Q: How does a binder grip a site made mostly of loops, where aromatic rings lie among charged side chains?

A: It has to cover the rings while giving nearby charges and backbone groups suitable partners. The target here is a secreted protein from Brachybacterium, possibly just one domain of it, and the binder is a 78-residue helical miniprotein. All structures and outcomes are computed predictions, unchecked by experiment.

Q: The target sequence is: MMVSAGAAHAAGPSDAEGDVSTQGLPQCISARDDAQGDVHVVNNCGSSYRYKVVMAFGPDLSCETVKSGWSHTYDDPYGRFDGIQAC

The starting binder is: PERRLKRLIRRLERVAKTEPEPARAMEKDMNRVLREIIEAKKRGDYGRAERLTLELIRELERFFRKIERRRRKRMAQQ

A model of the two together, with the target as the first chain:
């Protein structure tokens, strides 16, 4: 589990991020779900931000910090991915 | 579809006894959609009411599949 996750996979072909709510966060923070139900959050900004993953039909996830250049992955949370928001 | 939705809601009541946090979050959104269905019917917008009903059925069925998957995973780890 080297460098957290992510950078090599961020260049992948499955960029379906167009209509994701990012309430209160800059556009350089990106988030998506995938076919396995996992949620991926990537910070392409120059700063750290606190965010939470918003779920419909399930609990929102905990507020967390994502450092500049890092990503977080959440294993198939309850509900349907509905965006991220600042916290 | 309304009979199927009623059966799924009853199942949610049973699941809430063992999985209260996920069920509570589902109930919050379910109740919002149910109110939207009622309002659509009051306006005579039966197409929207049907679409919302089918959407809620899909979300409940997905929810129960996740509940069962996580239960199997926990039992496999014992």
């Amino acid at each position: 589990m080297m460098v957290s996750a992510g950078a090599a996979h961020a260049a992948g072909p499955s960029d379906a991020e167009g209509d994701v709510s990012t309430q209160g966060l800059p556009q350089c923070i990106s988030a998506r779900d995938d076919a396995q139900g996992d949620v991926h959050v990537v910070n392409n900004c120059g700063s750290s931000y606190r965010y939470k993953v918003v779920m419909a039909f399930g609990p929102d996830l905990s507020c967390e910090t994502v450092k500049s250049g890092w990503s977080h992955t959440y294993d198939d949370p309850y509900g349907r991915f509905d965006g991220i928001q600042a916290c | 579809p309304e009979r199927r939705l009623k059966r799924l809601i009853r199942r949610l009541e049973r699941v809430a006894k063992t999985e209260p946090e996920p069920a509570r979050a589902m109930e919050k959104d379910m109740n919002r959609v149910l109110r939207e269905i009622i309002e659509a019917k009051k306006r005579g917008d039966y197409g929207r009411a049907e679409r919302l009903t089918l959407e809620l059925i899909r979300e409940l069925e997905r929810f129960f599949r996740k509940i069962e998957r996580r239960r199997r995973k926990r039992m496999a780890q014992q």

How do they meet?

A: The binder's second and third helices lie against the target's Phe57 and Tyr78, with salt bridges to its Asp75, Asp76 and Arg80. Every swap is in the binder, and each design is compared with the parent, the best so far.

Q: Take Arg32Lys with Glu55Asp. Arg32 grazes target Phe57 from helix 2, and Glu55 in helix 3 has no steady contact. What is your estimate: stronger, weaker or preserved binding?

A: Preserved, by this estimate, so the parent stays. Neither new residue engages the target steadily, and both keep their charge, which probably makes them easy to tolerate.

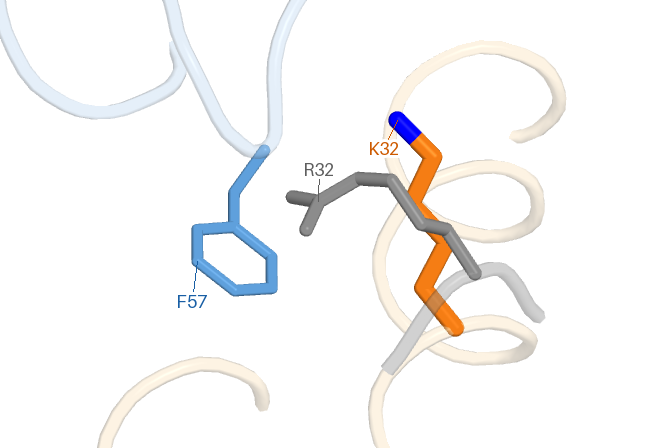
Arg32Lys near target Phe57, with the old side chain gray, the new one orange and target residues blue. Only one of the repeated predictions is pictured each time, with dashes for its possible hydrogen bonds; some don't hold up in repeat predictions, and the text doesn't count them.

Q: Met26 in helix 2 rests on target Phe57. Arg70 in helix 3 lies against target Tyr78 and hydrogen-bonds to the Asp76 backbone. Does Met26Phe with Arg70His bring stronger binding?

A: Yes, stronger binding is predicted, and this becomes the parent. Both positions keep those contacts, and binder Leu56 now reaches Phe57. Rings may fit well against the target's aromatics, though this design cannot divide the credit.

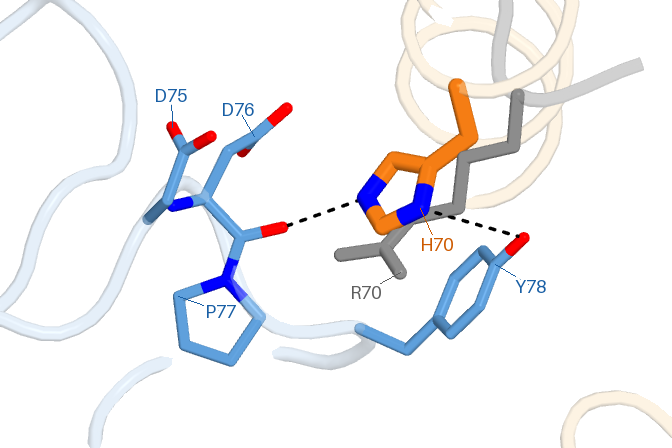
Arg70His beside target Asp75, Asp76, Pro77 and Tyr78.

Q: Glu59 in helix 3 touches target Phe57 and forms a salt bridge with Arg80. I'm tempted to drop Glu59Asp. Would I miss a better binder?

A: No, drop it from this parent; predicted binding declines. Aspartate keeps both interactions, but binder Val33 loses Phe57. The shorter side chain may require a small repositioning that this parent accommodates poorly.

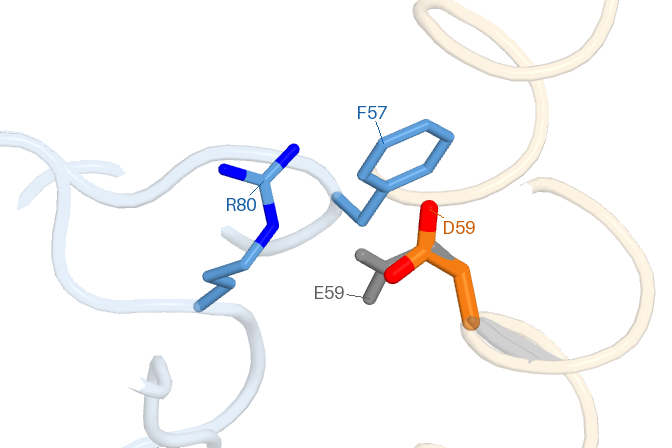
Glu59Asp with target Phe57 and Arg80, the old binder overlaid on the new pose.

Q: Ala25 in helix 2 sits against target Gly58 and Pro59. How do you expect Ala25Leu to affect binding?

A: It strengthens it, by this estimate, and is carried forward. Leucine meets the same residues, probably covering more of their surface. Binder Arg69 gains a hydrogen bond to the target's Gln36 backbone, while binder Lys66 loses its bond to the Gly79 backbone and Val33 leaves Phe57.

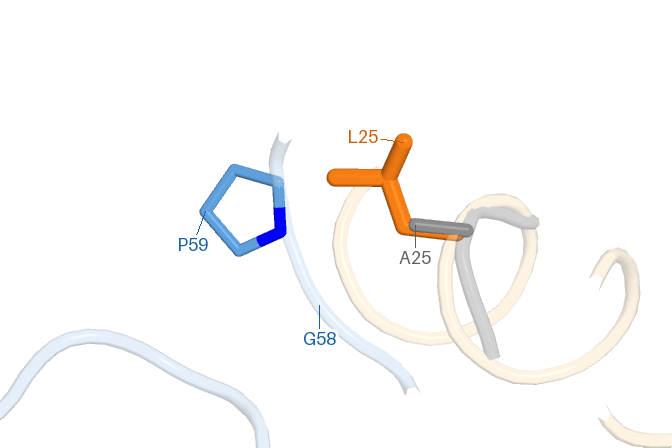
Ala25Leu with target Gly58 and Pro59, the old binder overlaid on the new pose.

Q: In helix 3, Arg69 bonds to target Gln36 and pairs with Asp76, while Lys73 pairs with Asp75 and Asp76. Does Arg69Leu with Lys73Arg improve on the parent?

A: No, predicted binding is far weaker, and no reliable pose emerges. Leucine can form neither a salt bridge nor a side-chain hydrogen bond, making it the likelier cause, but the swaps are not separated.

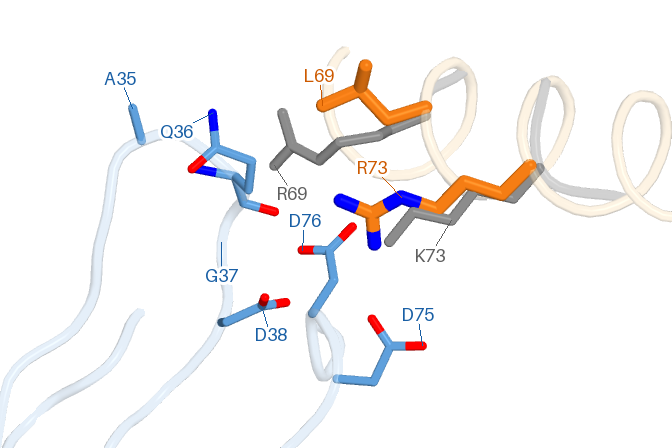
Arg69Leu and Lys73Arg overlaid on the earlier pose, near target Gln36, Asp75 and Asp76.

Q: Leu25 covers target Gly58 and Pro59, and Arg69 holds Gln36 and Asp76. Would skipping Leu25Ser with Arg69His cost me a better binder?

A: No, skip it; modelled binding falls sharply. The pose shifts, neither new residue holds the target, and binder Glu59 and Arg62 stop packing against target Arg80. Serine offers little nonpolar surface, and histidine lacks arginine's reach and dependable charge; either could be responsible.

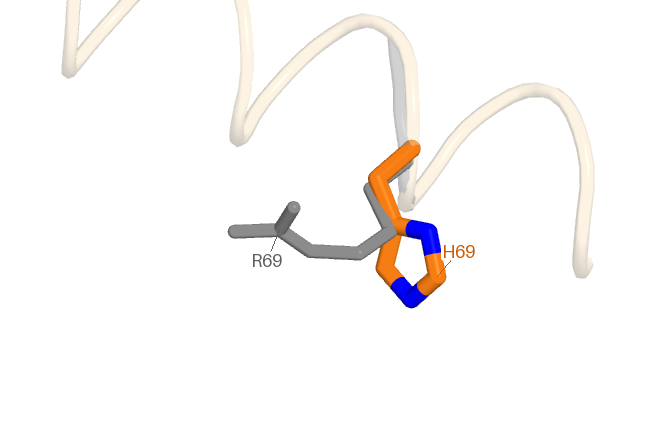
Arg69His, with the old binder overlaid on the new pose.

Q: Phe63 in helix 3 leans on target Tyr78. What is your best estimate for Phe63Tyr?

A: Much weaker binding, by this estimate. Tyr63 has no steady target contact. The only addition is a hydroxyl, which suggests that this spot has little room or no partner for a polar tip.

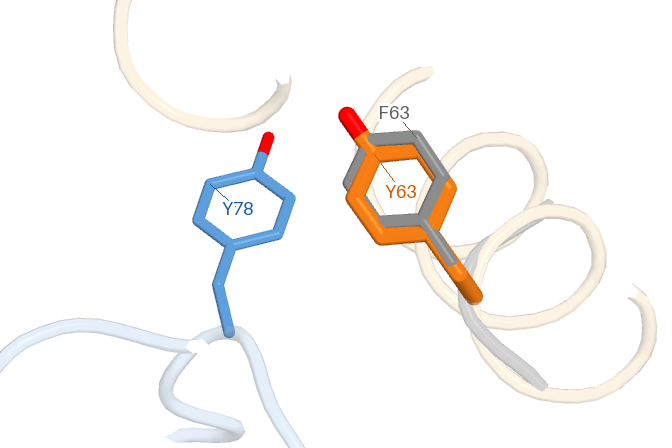
Phe63Tyr beside target Tyr78.

Q: Leu56 in helix 3 touches target Phe57. Does Leu56Arg give stronger binding?

A: No, binding is predicted to weaken greatly, with no trustworthy pose. A long, charged side chain probably disrupts the nonpolar cluster around Phe57.

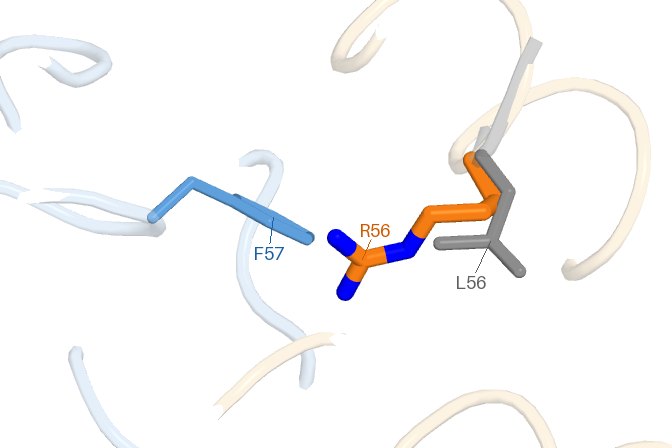
Leu56Arg overlaid on the earlier pose, beside target Phe57.

Q: In helix 2, Pro22 touches target Tyr78, while Asp29 lies against Phe57 and hydrogen-bonds to its backbone. If I drop Pro22Phe with Asp29Gly, do I miss an improvement?

A: No, drop it; predicted binding is far worse and the placement uncertain. Glycine removes the hydrogen-bonding side chain and tends to loosen helices, while phenylalanine may crowd Tyr78.

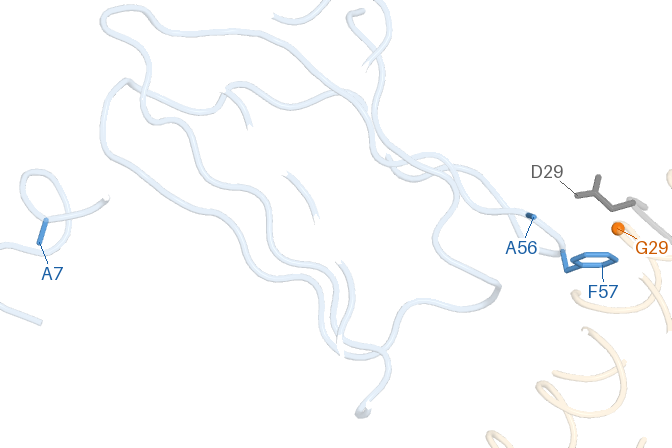
Asp29Gly near target Ala56 and Phe57.

Q: Glu59 contacts target Phe57 and Arg80, and Phe63 contacts Tyr78. Would you expect Glu59Lys with Phe63Ala to strengthen, weaken or preserve binding?

A: Weaken it, by this estimate. The binder adopts a different pose, with neither position steadily engaged. Lysine would face a like charge in Arg80, and alanine may be too short to reach Tyr78, so both are plausible causes.

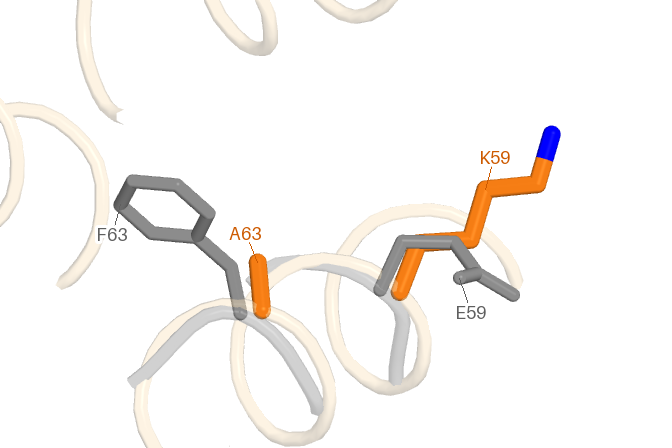
Glu59Lys and Phe63Ala, with the old binder overlaid on the new pose.

Q: His70 nestles against target Asp76 and Tyr78, bonding to the Asp76 backbone. Does His70Lys bind more strongly than the parent?

A: No, predicted binding weakens. Lysine keeps the backbone bond and Tyr78 contact and adds a salt bridge to Asp76. Binder Lys66 regains target Gly79, while binder Arg69 loses Gln36. Perhaps a compact ring fits here better than a flexible chain.

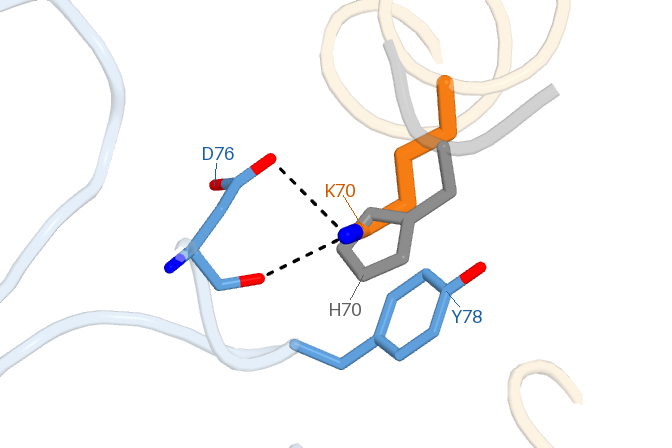
His70Lys beside target Asp76 and Tyr78.

Q: I'm inclined to leave out Phe63Met, which replaces the ring resting on target Tyr78. Would I overlook a better binder?

A: No, it is predicted to bind about the same, so Phe63 stays. Methionine still meets Tyr78, although binder Arg69 loses its bond to target Gln36. Set beside tyrosine, this suggests that nonpolar bulk matters more than aromaticity.

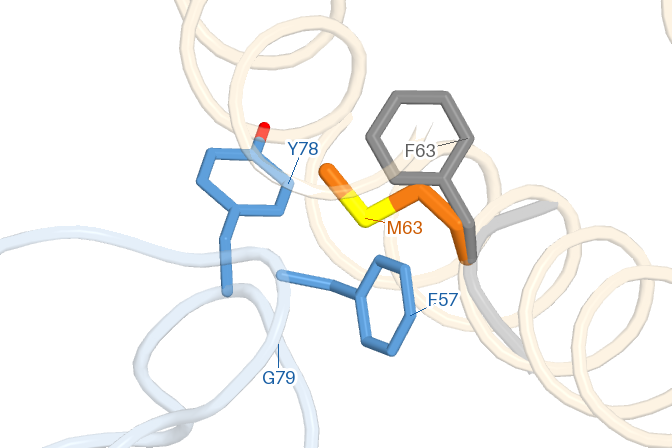
Phe63Met among target Phe57, Tyr78 and Gly79.

Q: Glu59 pairs with target Arg80 and touches Phe57, and Ile67, also in helix 3, touches Tyr78. How would you estimate Glu59Pro with Ile67Thr?

A: Far weaker binding, by this estimate, without a dependable pose. Proline removes the charge and may kink the helix, while threonine makes the surface facing Tyr78 smaller and more polar. Their shares are unknown.

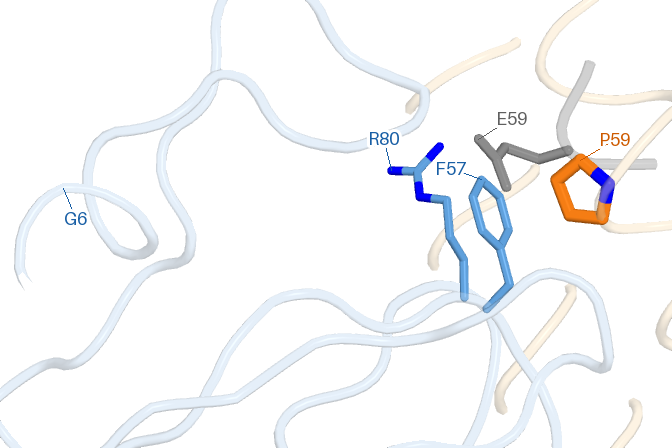
Glu59Pro near target Phe57 and Arg80.

Q: Asp29 contacts target Phe57 and bonds to its backbone. Does Asp29Asn bring stronger binding?

A: No, modelled binding weakens. Asparagine still touches Phe57, and binder Val33 returns to it, but the hydrogen bond is gone. A charged carboxylate is probably the better acceptor for that backbone NH.

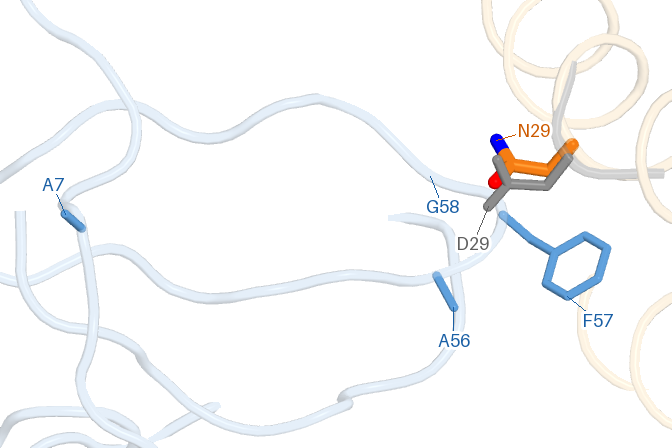
Asp29Asn beside target Ala56, Phe57 and Gly58.

Q: Pro22Glu with Asp29Gly changes the residues that meet target Tyr78 and Phe57, respectively. Would dropping it lose a better binder?

A: No, drop it; predicted binding declines steeply, and no convincing pose remains. Both designs containing Gly29 fare this way, which casts suspicion on the glycine, but both also lose Pro22.

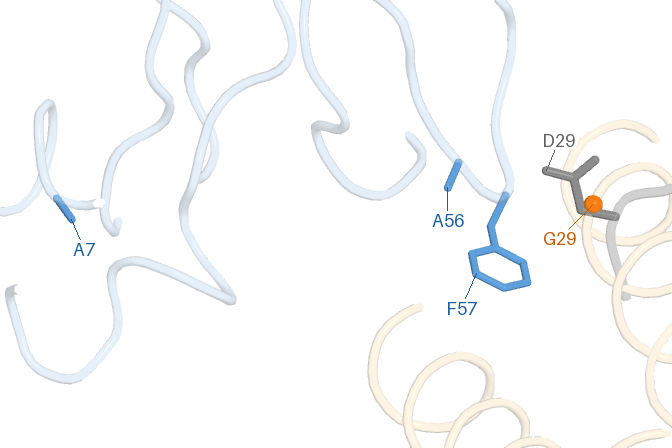
Asp29Gly alongside target Ala56 and Phe57.

Q: Arg4 in helix 1 makes no steady target contact. Does Arg4Lys strengthen, weaken or preserve binding, in your estimate?

A: It preserves it, by this estimate, and the parent is unchanged. Lysine keeps the charge and likewise stays clear of the target.

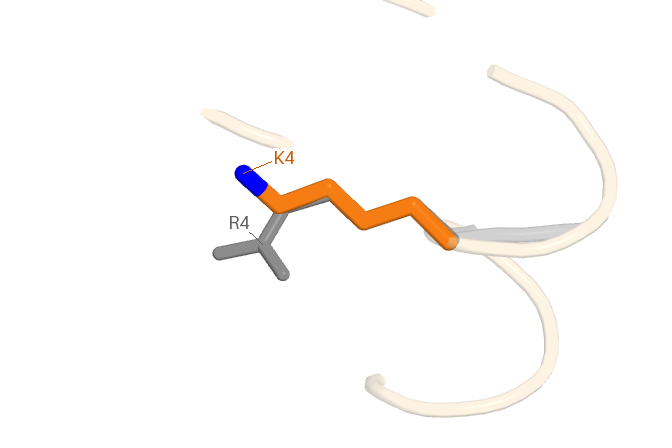
Arg4Lys on the binder.

Q: His70Arg restores the starting residue where histidine meets target Asp76 and Tyr78. Does it beat the parent?

A: No, predicted binding is far weaker. Arginine keeps the backbone bond and Tyr78 packing, and even adds a salt bridge to Asp76 and a hydrogen bond to Tyr78, so the contacts don't explain the loss. Like lysine, it may fit poorly or crowd the binder's neighboring positive charges. Histidine therefore probably contributed to the earlier gain alongside Phe26.

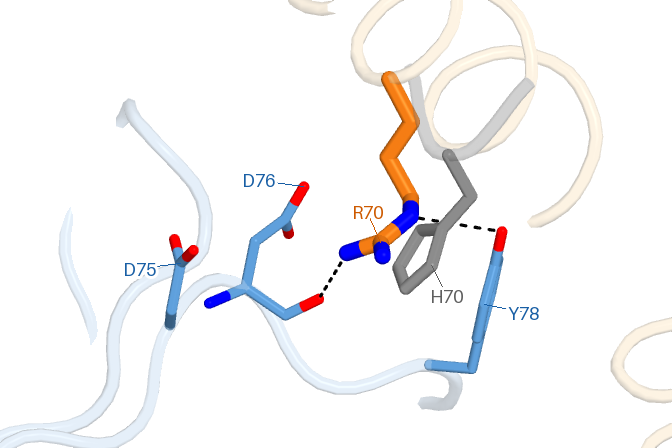
His70Arg beside target Asp75, Asp76 and Tyr78.

Q: Arg48 in helix 3 has no steady contact, while Glu59 meets target Phe57 and Arg80. I'm tempted to drop Arg48Lys with Glu59Asp. Would I miss a better binder?

A: Yes, keep it; it is predicted to bind better and becomes the parent. Lys48 stays off the target, and Asp59 retains the Phe57 contact and Arg80 salt bridge. Glu59Asp alone lost ground before Leu25 arrived, so the difference could come from Leu25, Lys48 or both. The contacts don't settle it.

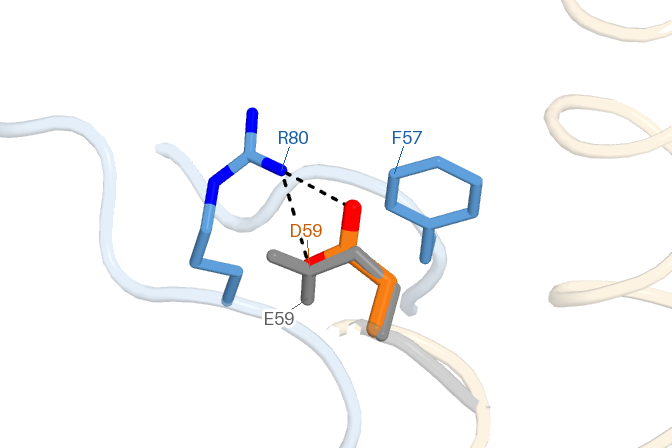
Glu59Asp between target Phe57 and Arg80, the old binder overlaid on the new pose.

Q: Which design is best overall?

A: That last one, carrying Ala25Leu, Met26Phe, Arg48Lys, Glu59Asp and Arg70His. Its predicted binding is far better than the starting binder's, and its interface is modelled with confidence.

Its sequence is: PERRLKRLIRRLERVAKTEPEPARLFEKDMNRVLREIIEAKKRGDYGKAERLTLELIRDLERFFRKIERHRRKRMAQQ

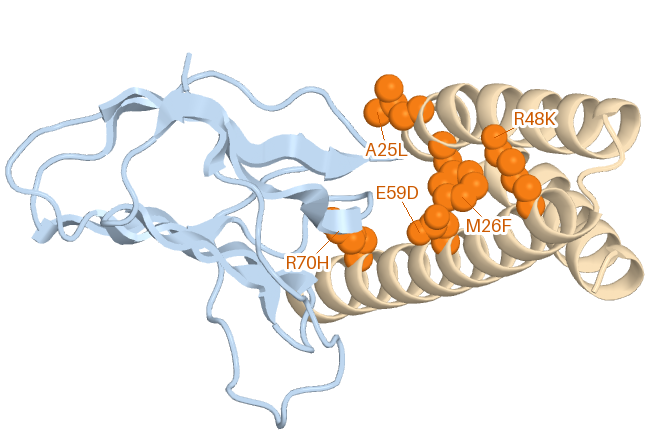
The final complex, with the target pale blue, the binder pale orange and side chains that differ from the start as orange spheres.

Q: What does this target want from a binder?

A: The predictions favor nonpolar cover for its loops. Binder Phe26, Val33 and Leu56 surround target Phe57, and binder Leu25 covers Gly58 and Pro59. Binder Pro22, Ile67 and His70 meet target Tyr78, with histidine preferred to either long basic residue. Position 63 suits phenylalanine or methionine, although its Tyr78 contact is not steady in the final design.

They also favor well-placed polar partners: binder Asp29 for the target's Phe57 backbone, an acid at binder position 59 for Arg80, and binder Lys66, Arg69 and Lys73 for the Asp75 and Asp76 patch. Which acid works best depends on the rest of the binder.

They disfavor arginine at binder position 56, tyrosine at 63 and asparagine at 29. Glycine at 29, lysine or proline at 59, and losing Arg69 also look risky, though these appear only in paired swaps. An extra salt bridge alone is no promise of stronger predicted binding.